Fitting a minibinder to the helices of FlgN

The helices of FlgN, a flagellar protein from Planococcaceae, pose a problem of mixed chemistry. Their leucines and valines lie among charged and polar residues, so a binder has to cover oily surface without stranding the polar groups beside it. Our 84-residue minibinder approaches mainly with its first and third helices.

Target sequence: MSEQGTTMLHYMSELLDVAQKKQQAIVNREVTELDLLNKQEITLLKQLSQFERQSLTEVSEDVGSELVRYQLALREQLKVNEELLRDALQFTQHMLSQLTEQNDSPGYQPRQAQVQSRPMAFDHKA

Starting binder: MSKKRKKYAKKVRKLAKKLIDYGLSDGGPLPDEIIDERIEVMDDLREDPEENKDLADFLKDVYLLVKALATTYGKRELLRRFRR

A model of the two together, with the target as the first chain:
């Protein structure tokens, strides 16, 4: 009985953990890590989709209550992540409009760049 | 400096604007047209890979941010259905 419920709770817990890690990746501008975490989320959602509505009606009331708790926590985390992603895009939009007014290049630097000037150079010979 | 660099930058700027506008519109998954345009622009940037590295990195970052936002919206709708 509760083996399916326990598996559902496990996937929900992992999904919340991944969503929390996505928040950190967005805040830290770790875009490649964000993409990896997105793929993990998709995999977990596919696993959860195997538990159709019929399975949900067969879980105990205790398991159902825990699933609702996780679902609500996850919804709030996804809302936070969405807002952070929108802020990041709006910042990029602002940078892009300033580029149009000031020079021919975006001048984009990774968040960890220490030196912003680059010489005109061949590959590794420069 | 070069005319080619200006052309590359203009293509990247136009596509980045499309991506950001789409991401902020809550439109869902990226349309195939935009995905194809990204591929074409990235291919153009590979003509001068060292000189265009910054443009390629910028476009990649914008694309991944927009993709993540589009995926988050879809995941929220899936969770709504899951809850019944």

All structures and outcomes here come from computation, and none has been checked by experiment. Each step edits the parent sequence, meaning the best binder so far. Edited positions always belong to the binder.

1. We begin with K53→E, D54→F and D61→L, all in helix 3. K53 has no lasting contact, D54 grazes target S105, and D61 hydrogen-bonds to target Y108. Predicted stability is about unchanged, so the parent sequence stays. F54 finds target M95, while L61 trades Y108 for target V31 and T92. The gains and losses may simply cancel.

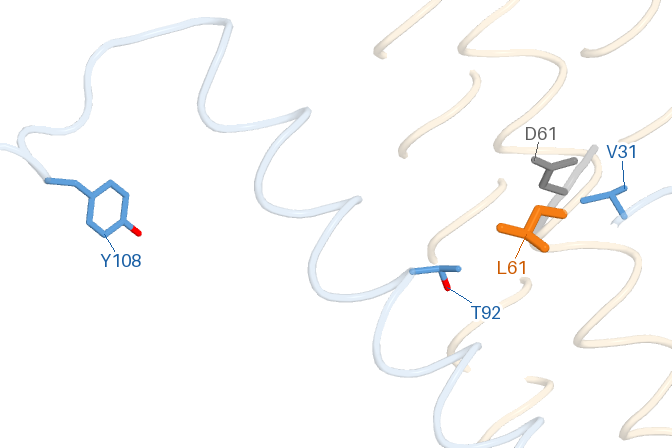
D61→L with target V31, T92 and Y108; in close-ups the old side chain is gray, the new one orange and the target's residues blue. Throughout, dashed lines are the polar contacts of just the one model drawn; some don't hold up in repeat predictions, and the text doesn't count them.

2. D54→S shrinks the aspartate that brushes target S105. The model sees no real difference, and the edit is dropped. S54 makes no steady contact, suggesting that the aspartate contributes little.

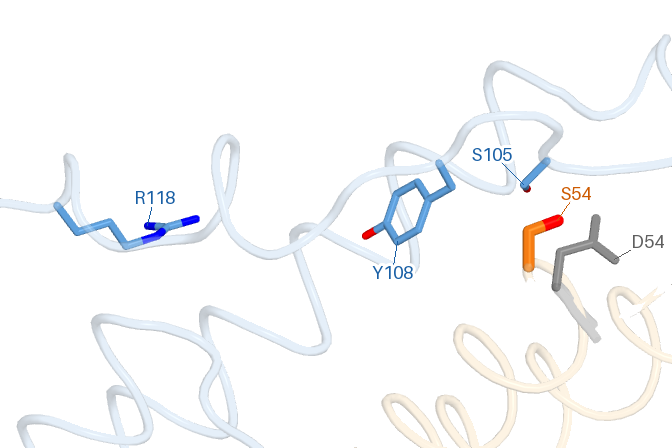
D54→S with target S105, Y108 and R118.

3. L69→F enlarges a helix 3 leucine nestled among target E82, L85, R86 and L89. This is predicted to destabilize the complex and is discarded. F69 keeps only the two leucines, the binder shifts, and binder L24 loses its backbone hydrogen bond to target R86. The ring probably fits this space poorly.

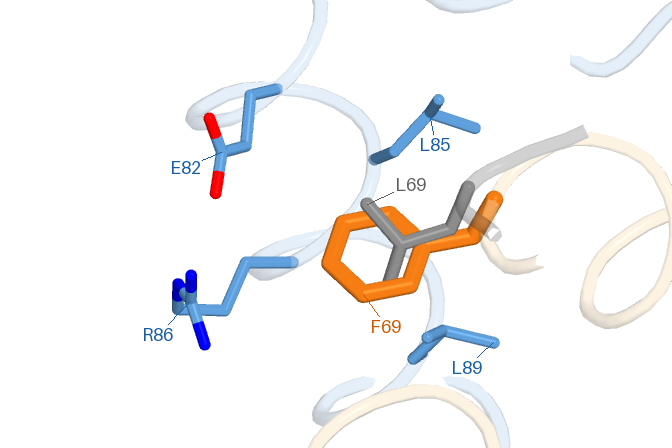
L69→F with target E82, L85, R86 and L89.

4. D54→W puts the largest side chain where aspartate skims target S105. Computed stability holds level, and D54 remains. The tryptophan reaches target P110, but touching this possibly flexible loop seems to be worth little.

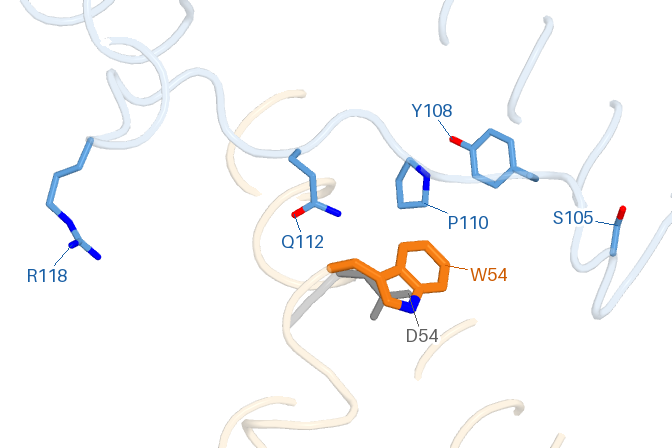
D54→W with target S105, Y108 and P110.

5. D61→E lengthens the acid that lies against target Y108 and hydrogen-bonds to it. The edit is predicted to stabilize the complex and enters the parent sequence. E61 forms a salt bridge with target R29 and touches target V31, as binder L65 now does too. The extra methylene likely brings the charge within reach of the arginine, a pairing that leucine could not offer in step 1.

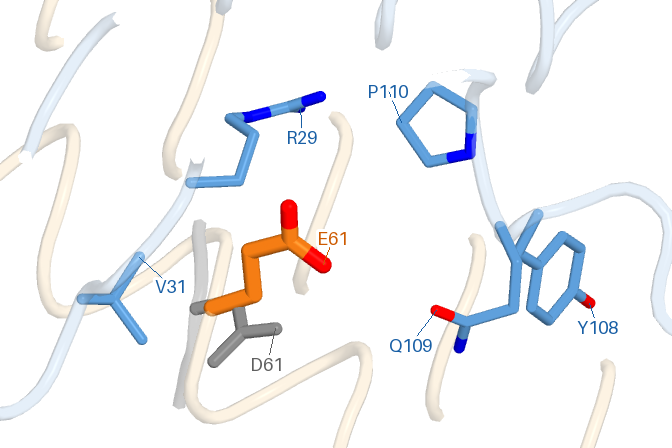
D61→E with target R29, V31 and Y108.

6. F82→Y adds a hydroxyl to a ring near the end of helix 3 that contacts target M8, L56 and Q71. The prediction hardly moves, so F82 stays. The tyrosine hydrogen-bonds to the backbone of target L48 and S49, perhaps only repaying the cost of taking its hydroxyl out of water.

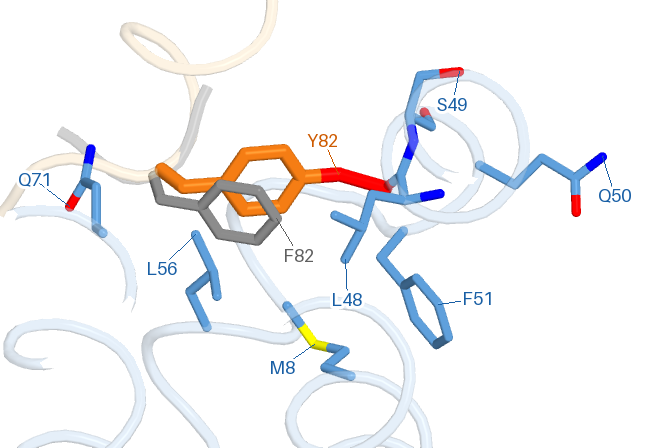
F82→Y with target M8, L48, S49, L56 and Q71.

7. Next come I20→S, E61→D and R81→L. I20, in helix 1, rests against target L89, T92 and Q93; E61 pairs with target R29; R81 only grazes target R53 and L56. Together they are predicted to destabilize the complex severely, and none is kept. S20 hydrogen-bonds to T92 but leaves L89, D61 loses the salt bridge, and L81 makes a backbone hydrogen bond to R53. Lost nonpolar cover and lost charge pairing are both plausible causes.

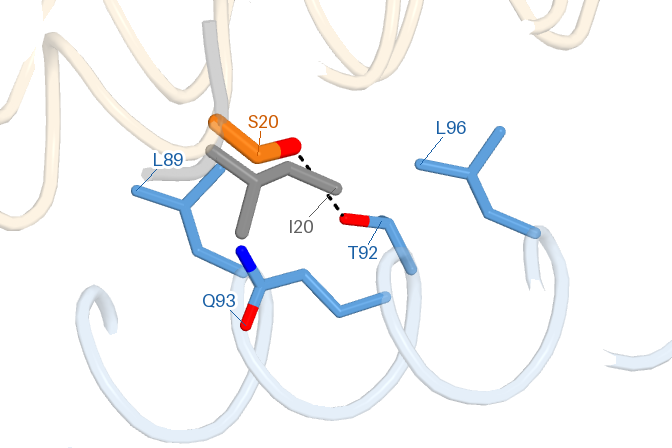
I20→S with target L89, T92, Q93 and L96.

8. L24→F, K60→E and L65→E arrive together. L24 contacts target R86, L89 and Q90, K60 hydrogen-bonds to target T32, and L65 covers target V31 and L89. A large predicted destabilization rules out the set. F24 loses R86, E60 has no steady partner, and E65 makes only glancing contacts. A charge beside the target's leucines is probably costly, though its share cannot be separated from the others.

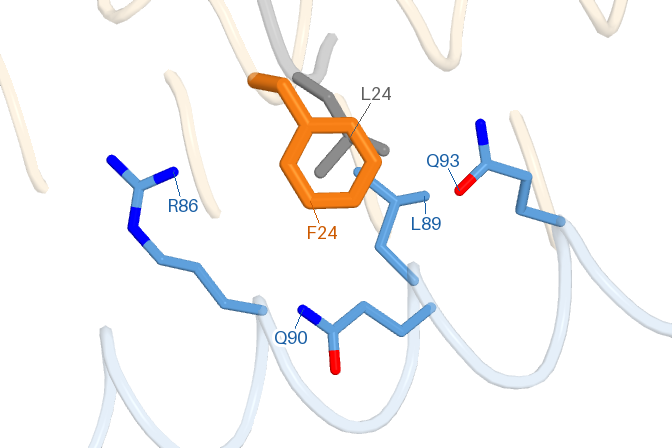
L24→F with target R86, L89, Q90 and Q93.

9. D21→Y replaces the helix 1 aspartate that hydrogen-bonds to target Q93. The modelled complex is destabilized, so D21 is retained. The tyrosine finds no lasting partner, and farther off binder K67 loses its salt bridge to target D35. The small acid appears to help seat the binder.

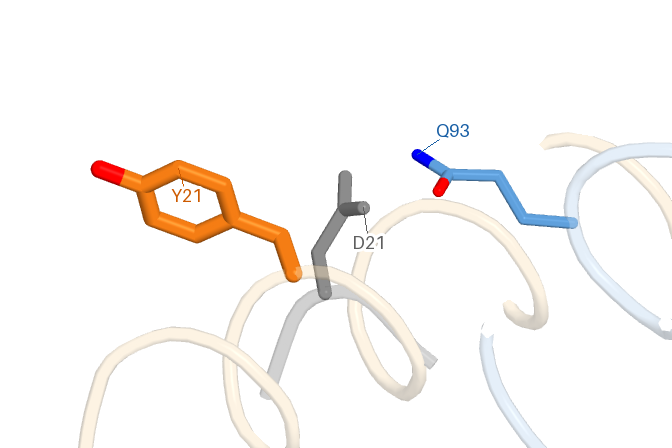
D21→Y with target Q93.

10. This step combines A9→K, E61→D and K67→Q. A9 has no steady contact, while E61 and K67 form salt bridges with target R29 and D35, respectively. The trio is predicted to destabilize the complex sharply and is set aside. K9 gains a hydrogen bond to the backbone of target S105, but both bridges vanish, which likely outweighs it.

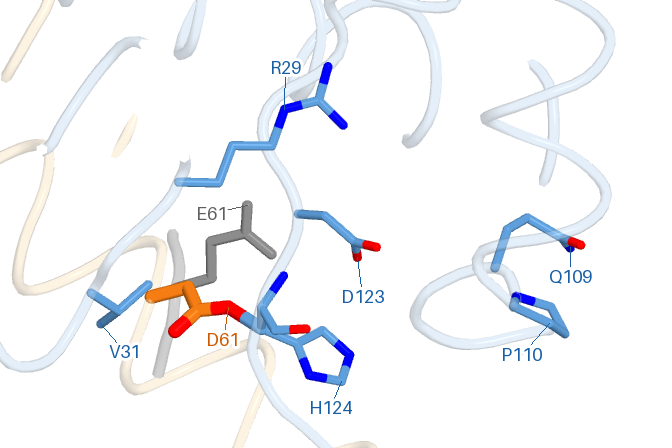
E61→D with target R29 and V31.

11. L65→M offers a more flexible side chain in place of the leucine touching target V31 and L89. The computed effect is neutral, and leucine stays. Methionine keeps L89 and exchanges V31 for target L85, apparently an even trade of nonpolar contacts.

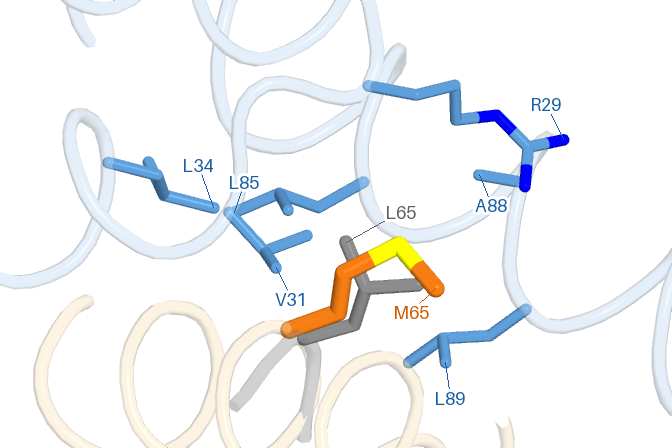
L65→M with target V31, L85 and L89.

12. R13→I removes a helix 1 charge from a side chain lying along target L96 and L99. Predicted stability is much as before, leaving the parent sequence intact. I13 still touches L96, and binder K17 picks up target L96 and T100, possibly compensating for the shorter reach.

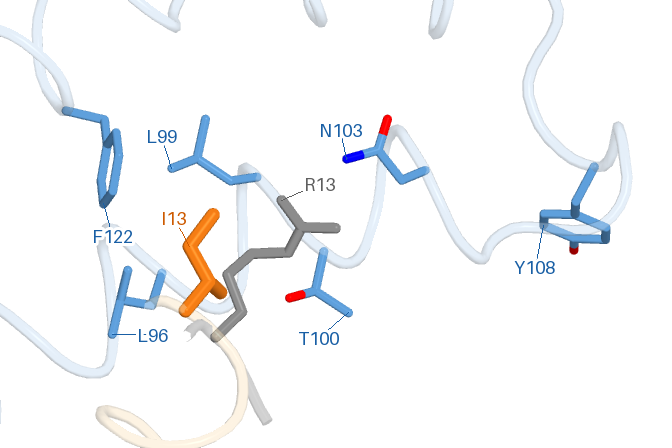
R13→I with target L96, L99 and T100.

13. R13→E reverses the charge beside the same target leucines, L96 and L99. It is predicted neither to stabilize nor to destabilize the complex, and is not adopted. E13 hydrogen-bonds to target T100 instead. With positive, neutral and negative residues faring alike, charge seems unimportant here in this pose.

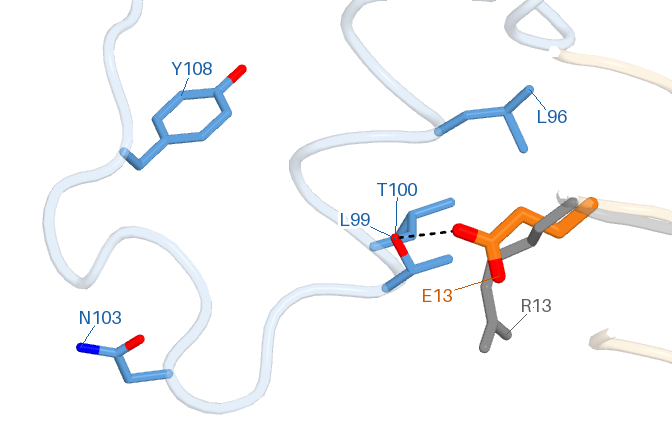
R13→E with target L96, L99 and T100.

14. R83→F changes an arginine at the tip of helix 3 that touches target Q71 and sits close to the positive charge of target R75. Here the model predicts a stabilized complex, and F83 joins the parent sequence. The binder shifts, and the ring settles against target M12, L67 and Q71. Relief of repulsion and new hydrophobic contact probably both help.

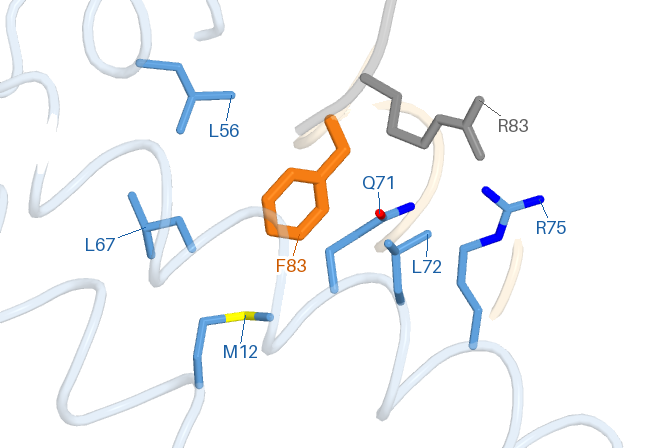
R83→F with target M12, L67, Q71 and R75.

15. K67→I replaces a lysine that pairs with target D35 but also lies near target K39. The change is predicted to destabilize the complex, so lysine is kept. I67 merely brushes target N38, and binder K60 loses its hydrogen bond to target T32. In this pose, the attraction to D35 seems to matter more than any repulsion from K39.

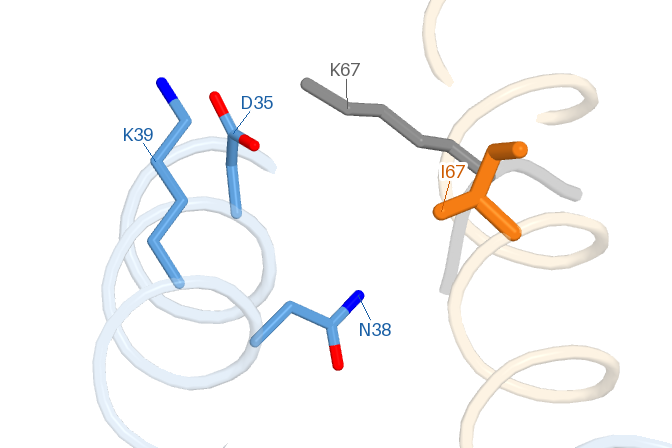
K67→I with target D35, N38 and K39.

16. R5→Y, L64→V and K75→A are made together. R5 has no steady contact, and L64 touches target V31 and D35. K75 bridges to target E41, hydrogen-bonds to N38 and lies along I42 and L45, but is near the like charge of target K22. The combination is predicted to stabilize the complex and is carried forward. Y5 stays uninvolved, V64 adds target L34 and a backbone hydrogen bond to N38, and A75 meets target L45 and L78. The binder shifts, giving up K67's salt bridge, while its T71 and the backbone of its A68 hydrogen-bond to target K22. Smaller side chains and less repulsion may let helix 3 settle better, though no single edit can be credited.

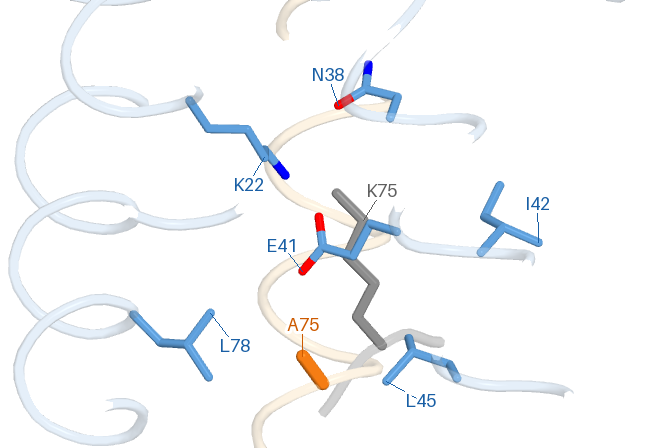
K75→A with target K22, N38, E41, I42, L45 and L78.

The best design overall carries R5→Y, D61→E, L64→V, K75→A and R83→F. Its complex is predicted to be far more stable than the starting one, with a confidently modelled interface.

Final binder: MSKKYKKYAKKVRKLAKKLIDYGLSDGGPLPDEIIDERIEVMDDLREDPEENKDLADFLKEVYVLVKALATTYGARELLRRFFR

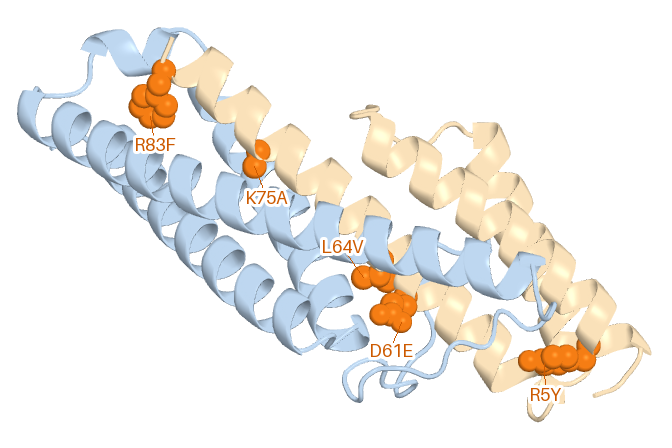
The final complex, with the target pale blue, the binder pale orange and side chains that differ from the start as orange spheres.

What does FlgN want? The predictions favor a nonpolar core, with binder I20, L24, L65 and L69 along the target helix bearing L85 and L89. Leucine suits 69 better than phenylalanine, while 65 also accepts methionine. At the end of helix 3, they favor an aromatic ring at 82 and phenylalanine over arginine at 83, facing target M12 and L67. Small residues at 64 and 75 are favored as part of a combined change.

Around that core, the predictions favor polar groups that reach a partner: glutamate at 61 for target R29 and aspartate at 21 for target Q93. Lysine does better than isoleucine at 67, although its bridge is absent from the final pose. Positions 13 and 54 tolerated everything tried. Avoid shortening E61, adding rings at 21 or 69 and, more tentatively, putting polar side chains at 20 or 65 or positive charges near target K22 and R75.